# Mutating a minibinder against a HicB-like antitoxin

The target is a HicB-like antitoxin domain-containing protein from the Microgenomates group.

Target sequence: MKIHHYTAIFQNEPEGGYTVVIPALKGCVTYGETIEKAVLAGREAIESYLGSLAKDDEEIPPDVSFVSTIDVPEISPSVSYA

Starting binder: DGIWVEIFKSLPQRVLFNIVEILAKVYRRQGKRLPSRLQQRLDELIEFAEENDPEILEFIREEFA

The predicted pose of the binder on its target:
Amino acid sequence: MKIHHYTAIFQNEPEGGYTVVIPALKGCVTYGETIEKAVLAGREAIESYLGSLAKDDEEIPPDVSFVSTIDVPEISPSVSYA
Amino acid sequence: DGIWVEIFKSLPQRVLFNIVEILAKVYRRQGKRLPSRLQQRLDELIEFAEENDPEILEFIREEFA
């Protein structure tokens, strides 16, 4: 069985829980109340999205996403000019 | 604001139906409510569907009634 791997981005909601975005699958978004539920909801959403693509004989998009950090200096209003 | 409408224009209709189903499932699981980010995505999908795809609009109305 072939395994498809996709980067998922989890975003905290003000109401609690997490919105899940799959960057390689345009429009594929879902939600879970906890991280565990969000992971399960994300897997379910990916599977149904890929199923829709397969039914149309569309190619499965590769995961070209990656996550990194970019360091920036601390921003301070008191450092504006005098 | 307009970026999601353009994304939806690029997607096959079967995928749009699937996106509606995903949102509707969250809606039902969350007591007929959507988290703010997903509500915004639904609003943009409705905007797209009103102008571009009456079948998707009808499906949204059925799923979120």
């Amino acid at each position: 069985m072939k395994i498809h791997h996709y980067t998922a981005i989890f975003q905290n909601e003000p109401e609690g829980g997490y919105t899940v975005v799959i960057p390689a699958l345009k429009g594929c978004v879902t939600y879970g109340e906890t991280i565990e539920k969000a992971v399960l909801a994300g897997r379910e959403a990916i599977e149904s999205y890929l199923g829709s693509l397969a039914k149309d004989d569309e190619e499965i998009p590769p995961d070209v996403s990656f996550v990194s950090t970019i360091d920036v200096p601390e921003i301070s209003p008191s450092v504006s000019y005098a | 604001d307009g970026i999601w409408v353009e994304i939806f224009k690029s997607l096959p209709q079967r995928v749009l139906f699937n996106i509606v189903e995903i949102l509707a499932k969250v809606y039902r699981r969350q007591g007929k409510r959507l988290p703010s980010r997903l509500q915004q995505r639904l609003d943009e999908l409705i905007e797209f569907a009103e102008e571009n795809d009456p079948e998707i609009l009808e499906f949204i109305r059925e799923e979120f009634a």

All structures and binding effects here are computed, not measured.

## The binder's second helix and its neighbors

The first mutant is N18A+K25Y+Q30N+P35S. In the starting binder, N18 hydrogen-bonds to target S48, K25 forms a salt bridge with target E44, Q30 touches target Y31 and E33, and P35 rests against target E13 and Y31. With these mutations applied, predicted binding is reduced. No reliable bound structure emerges, though lost polar pairings are a plausible cause. The starting design remains the incumbent, the best so far, on which each mutant is built.

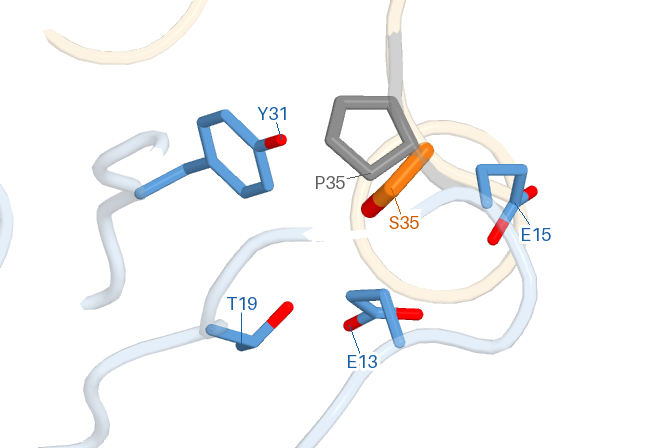
P35S near target E13, E15, T19 and Y31, with the old side chain gray, the new one orange and target residues blue. Each close-up shows one of several predicted models, with close polar atoms joined by dashes; the text follows the consensus of the predictions, so the two can differ.

R29K+L38S alters another salt bridge to target E44 and a third-helix leucine lying against target V29 and T30. Basically, the pair pushes predicted binding downward. The new contacts are uncertain. Lysine keeps the charge while serine gives up hydrophobic bulk, so L38S is the likelier culprit.

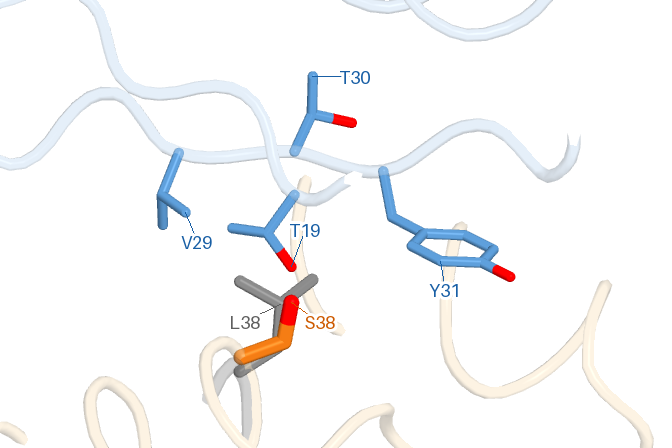
L38S beside target T19, V29, T30 and Y31.

In W4Y+I19Y+Q30D, the original W4 touches target G27, I19 meets target G27 and Y49, and Q30 hydrogen-bonds to target E33. This variant is expected to bind far more weakly than the incumbent. Its placement is unresolved, but tyrosine may crowd the isoleucine's space, and aspartate may repel target E33.

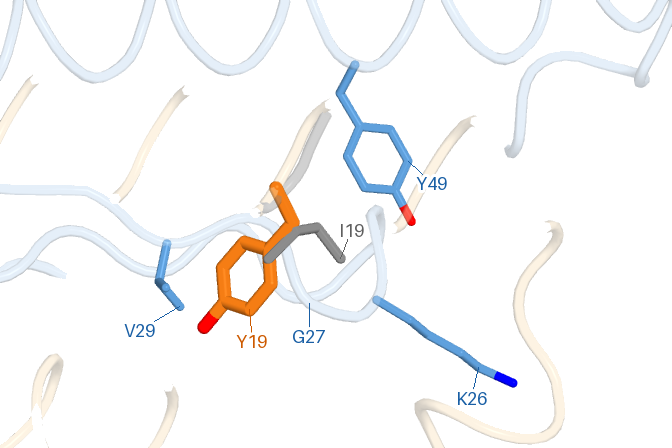
I19Y, overlaid on the incumbent's pose, with target K26, G27, V29 and Y49.

## The flanks at target D56 and E13

R14L+R37N replaces two binder arginines: R14, salt-bridged to D56 on a target helix, and R37, salt-bridged to E13 on a target strand. With both applied, modelled binding is greatly reduced. The complex has no dependable geometry, perhaps because both flanks lose their charge pairing together.

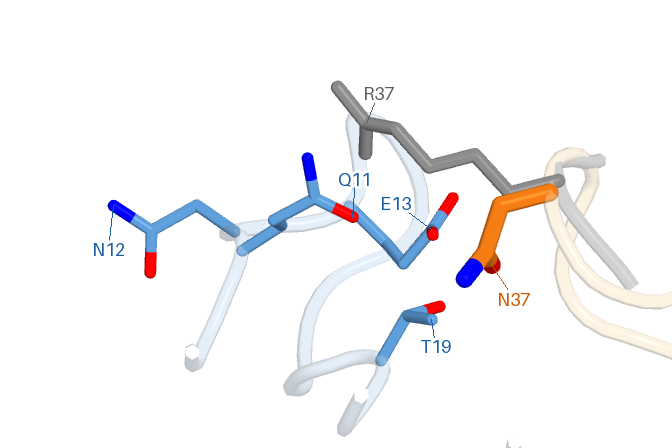
R37N, superposed on the incumbent's pose, with target Q11, N12, E13 and T19.

R14Q+K25N+R37V+L38K changes the salt-bridge partners of target D56, E44 and E13, plus the leucine covering target V29 and T30. The set pushes predicted binding sharply downward. No trustworthy pose results. Beyond the missing bridges, putting a charged lysine against a nonpolar patch is probably costly.

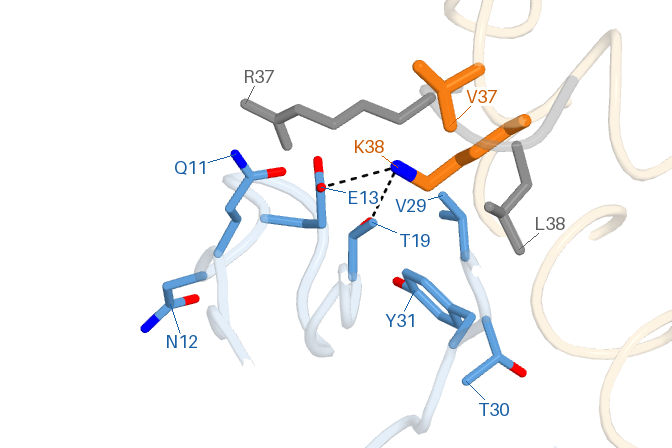
L38K and R37V among target Q11, E13, T19, V29 and T30.

## The binder's third helix and target V29

L23V+S36G+R37P+R41Y changes binder L23, which grazes target V29, and R41, which leans on it. Binder S36 hydrogen-bonds to target E15, and R37 reaches target Q11, N12, E13 and T19. The variant is expected to bind on par with the incumbent. G36 loses the hydrogen bonding, P37 touches only target E13, and Y41 covers target V29 while hydrogen-bonding to the G27 backbone. Gains may offset losses, and proline is often tolerated near the start of a helix.

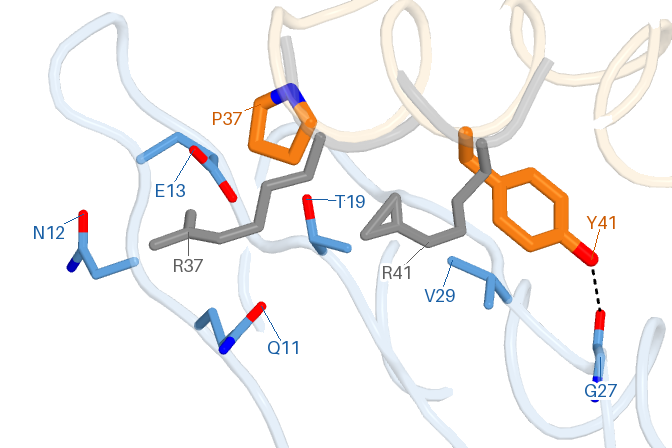
R37P and R41Y with target Q11, E13, T19, G27 and V29.

R41M+N52H replaces the arginine on target V29 and a third-helix asparagine with no lasting target contact. With the pair applied, predicted binding is enhanced. M41 lies against target G27 and V29, binder W4 also reaches that valine, and H52 stays uninvolved. A flexible nonpolar side chain probably suits this patch better than a charged one, although R41M is not tested alone. Both mutations enter the incumbent.

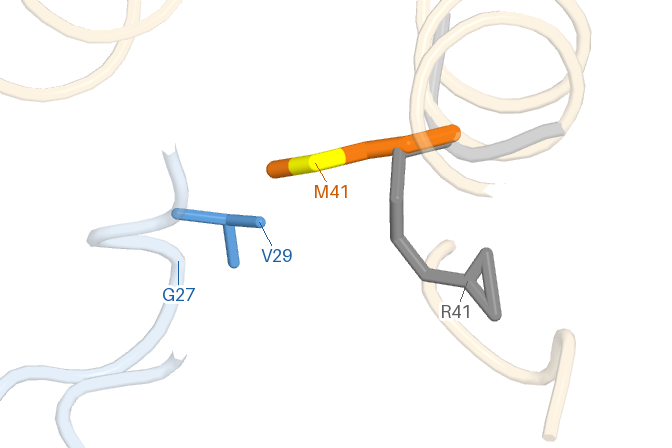
R41M beside target G27 and V29.

## The target's K26 loop and helical face

In I7E+R14E+P35W, the original I7 touches target K26, R14 pairs with target D56 while close to the like-charged K55, and P35 sits against target E13 and Y31. Basically, these mutations push computed binding far downward. E7 hydrogen-bonds to the target G27 backbone, E14 bridges to target K55, and W35 meets target E15, to which binder S36 loses its backbone hydrogen bond. The new polar contacts may not repay a disturbed binder loop and an acid beside target D56.

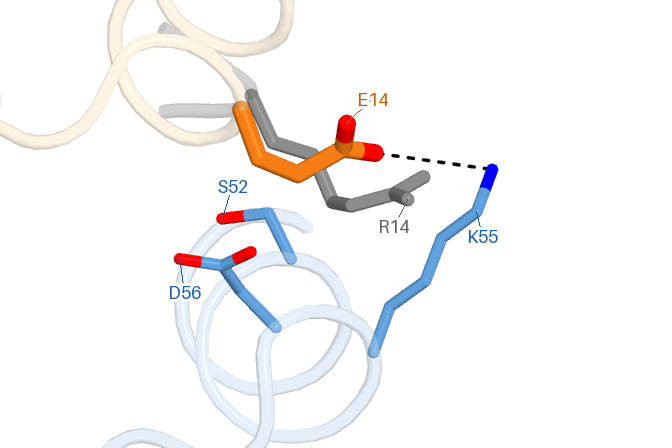
R14E with target S52, K55 and D56.

I7V+I19P+R29L changes isoleucines touching target K26 and G27, and an arginine paired with target E44. The variant is predicted to bind much more weakly than the incumbent. Its contacts cannot be assigned, but proline likely distorts the binder's second helix, and leucine cannot keep the salt bridge.

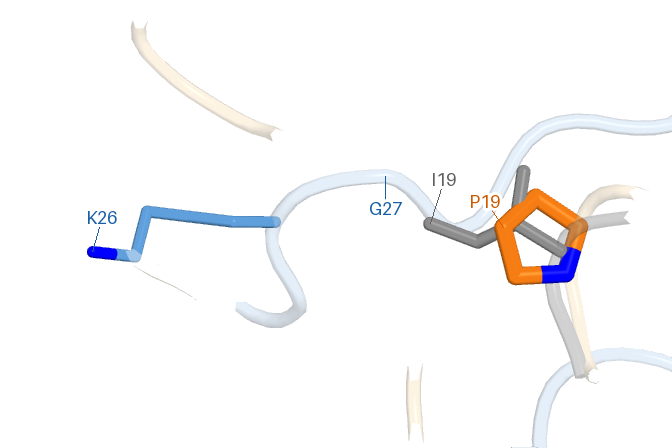
I19P near target K26 and G27.

N18H+V26I+Q30Y+M41Y alters the asparagine hydrogen-bonded to target S48, two residues against target Y31, and the methionine over target G27 and V29. With these applied, modelled binding is greatly reduced. No clear arrangement emerges. Y41 appeared earlier in a neutral mutant, so suspicion falls more on the added bulk along the second helix.

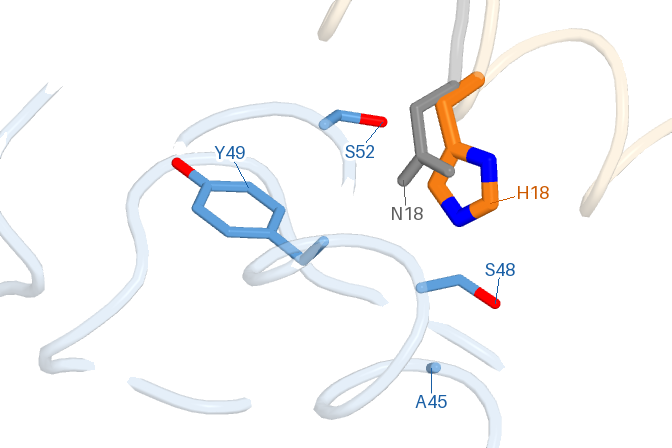
N18H among target A45, S48, Y49 and S52.

I7V+L11I+P12E+R14L covers binder I7 and L11, both on target K26, P12 on target E58, and R14 on target S52, K55 and D56. The combination pushes predicted binding downward. V7 only brushes the target and I11 keeps its contact, while E12 sits near the acidic target D56 and E58 and L14 forms no salt bridge. Charge repulsion is a likely contributor.

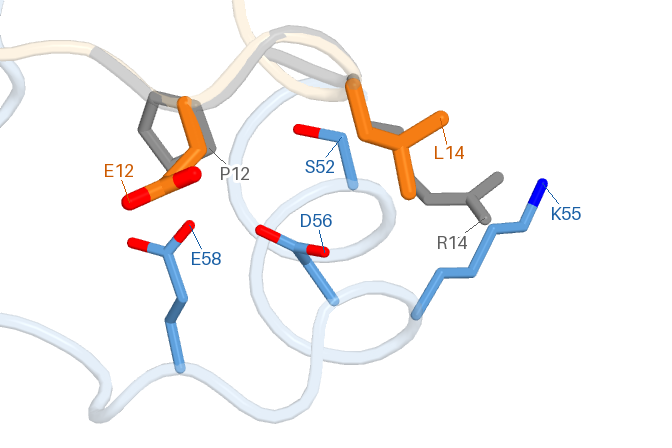
R14L and P12E with target S52, K55, D56 and E58.

R14N+L23F changes that same arginine and a second-helix leucine that has no consistent target contact. This variant is expected to bind about as well as the incumbent, and is not carried forward. N14 hydrogen-bonds to target D56 and F23 reaches target V29, but binder W4 and M41 lose touch with target V29 and G27, respectively. The exchanges may cancel.

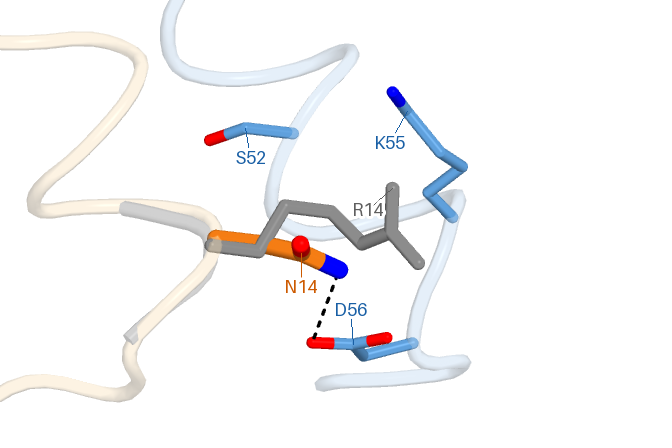
R14N beside target S52, K55 and D56.

L11Y+P12R+R14E+I19N replaces residues contacting target K26, E58, D56 and G27, in that order. With this set applied, predicted binding falls steeply. The bound geometry is uncertain. Glutamate at binder position 14 may again sit poorly beside target D56, and N19 makes a hydrophobic helix face more polar.

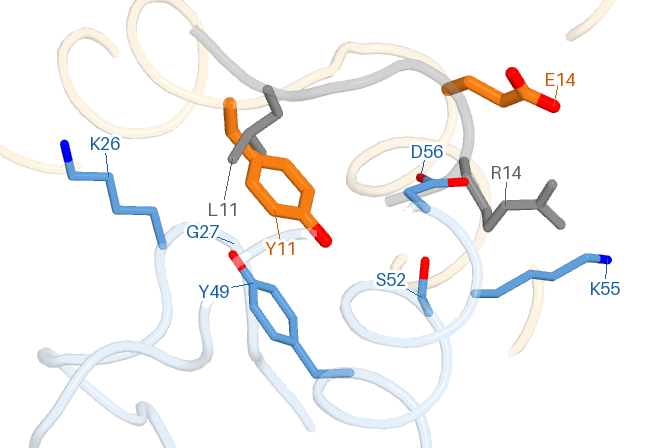
L11Y and R14E with target K26, G27, Y49, K55 and D56.

D1S+R14N+I56V changes the arginine bridged to target D56, along with the binder's first residue and a fourth-helix isoleucine, neither in steady contact with the target. Basically, the trio pushes predicted binding upward, and all three join the incumbent. N14 hydrogen-bonds to target D56 without placing a positive charge near K55, while S1 and V56 remain off the interface. Since R14N also appeared in a neutral mutant, the contacts do not fully explain the gain.

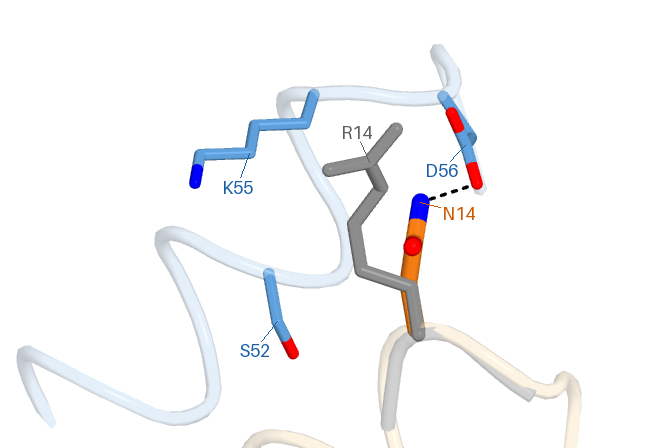
R14N with target S52, K55 and D56.

## The center at target S48 and Y31

In I7W+N18R+Q30L, the original I7 touches target K26 and Q30 touches target Y31, while N18 hydrogen-bonds to the target S48 side chain and the backbone of S48 and Y49. The variant is expected to bind far more weakly than the incumbent. It cannot be placed reliably. Arginine is probably too long to reproduce the asparagine's close hydrogen bonding, though the other mutations may contribute.

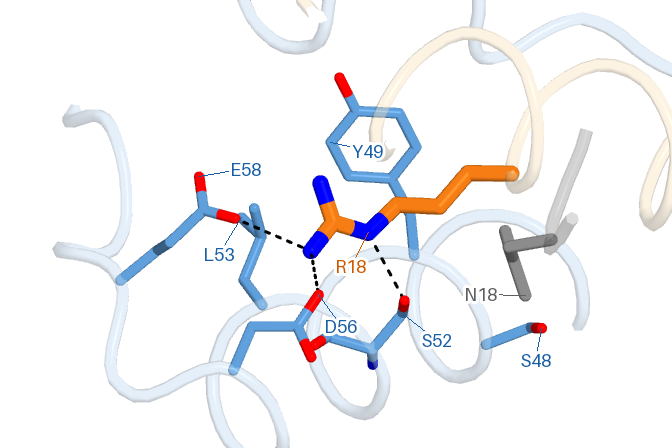
N18R among target S48, Y49, S52, L53 and D56.

S10D+V15F+V26W+R29K alters a serine that skims target K26, a valine against target Y49 and L53, another against target T30 and Y31, and an arginine bridged to target E44. With these applied, computed binding is greatly reduced. No convincing complex forms, plausibly because aromatic rings in valine-sized spaces hold the helix away from the target.

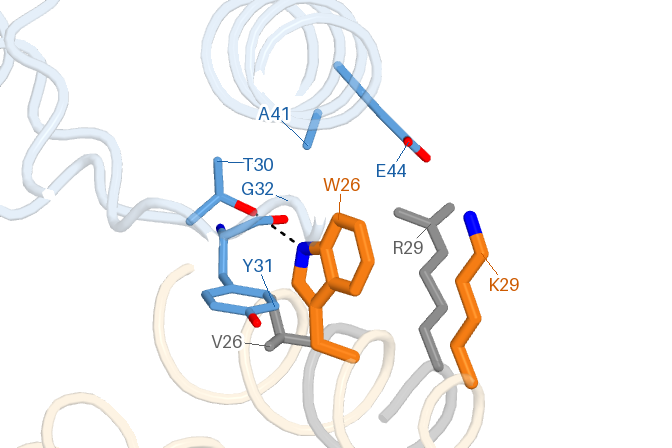
V26W and R29K with target T30, Y31, G32, A41 and E44.

## The target's strands around E13 and T19

N18L+R37H replaces the asparagine hydrogen-bonded to target S48 and Y49 and the arginine engaging target Q11, N12 and E13. The pair pushes predicted binding steeply downward. L18 still touches target S48 and Y49 but makes no hydrogen bonds there. H37 hydrogen-bonds to target E13 and touches T19, without the salt bridge. An earlier neutral mutant also lacked that bridge, which points toward N18L as the larger cost.

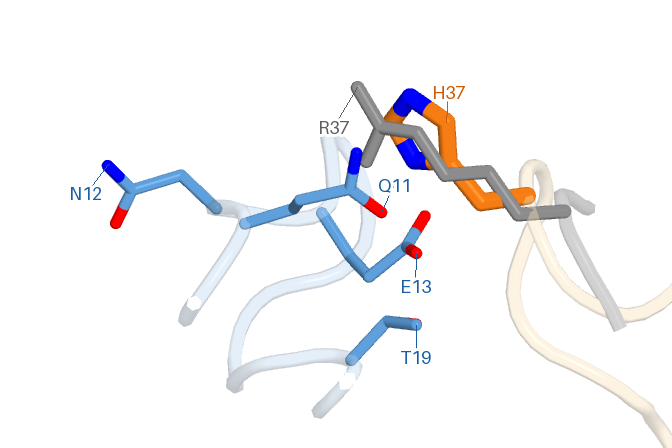
R37H beside target Q11, N12, E13 and T19.

L11Y+R37E+L38Y changes the leucine on target K26, the arginine paired with target E13, and the leucine on target V29 and T30. This variant is predicted to bind much more weakly than the incumbent. Its contacts are unresolved, but E37 could repel target E13, and the tyrosines may not fit where the leucines do.

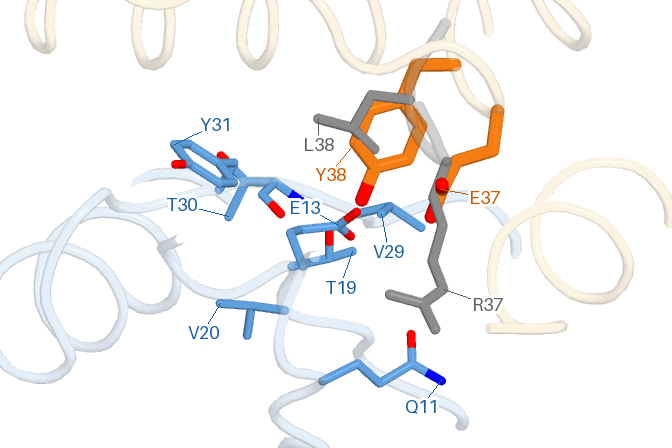
L38Y and R37E, overlaid on the incumbent's pose, with target E13, T19, V29, T30 and Y31.

In L23F+K32R+R37M+Q39R, only binder R37 starts with steady contacts, to target Q11, N12 and E13. With all four applied, predicted binding is enhanced, and the mutant becomes the incumbent. M37 settles against target T19 and V21, and F23 against target V29, while R32 and R39 make no lasting contact. Binder P12 and I19 also pick up target E58 and Y49, respectively. Broader nonpolar coverage of the strands may outweigh the lost salt bridge, though no single mutation can take the credit.

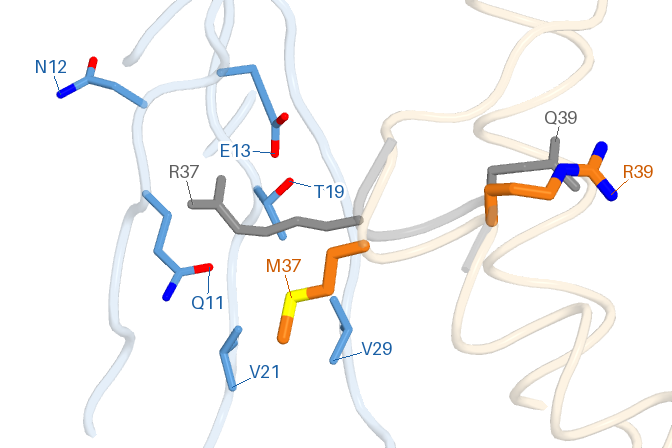
R37M and Q39R with target Q11, E13, T19, V21 and V29.

## The whole interface

The best design carries D1S+R14N+L23F+K32R+R37M+Q39R+R41M+N52H+I56V and is predicted to bind far better than the start.

Final binder: SGIWVEIFKSLPQNVLFNIVEIFAKVYRRQGRRLPSMLRQMLDELIEFAEEHDPEVLEFIREEFA

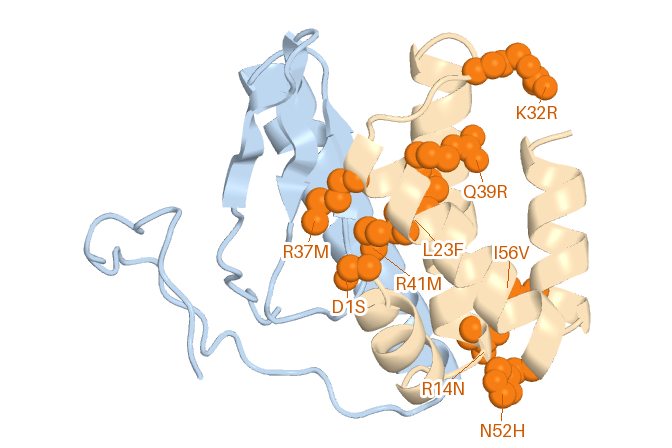
The final complex, with the target pale blue, the binder pale orange and side chains that differ from the start as orange spheres.

The predictions favor a closely fitting second helix, with binder N18 hydrogen-bonded to target S48 and Y49. Around it sit compact aliphatic side chains: V15 on target Y49 and L53, I19 on target G27 and Y49, I22 on target T30 and A45, and V26 on target Y31. Binder Q30 and P35 also border that tyrosine, and the positive K25 and R29 pair with target E44.

Over target T19, V21 and V29, the predictions favor hydrophobic coverage from binder F23, M37, L38 and M41. On the other flank, they keep binder I7 and L11 against target K26 and P12 against target E58, and accept a neutral hydrogen-bond donor, N14, facing target D56.

They disfavor designs that replace binder N18, put aromatics at binder positions 11, 15, 19 or 26, introduce proline into the second helix, or trade L38 for a polar, charged or bulkier residue. Acids facing target E13, E33, D56 or E58 also accompany weaker predicted binding. Because every mutant combines mutations, these preferences are inferences from the whole series.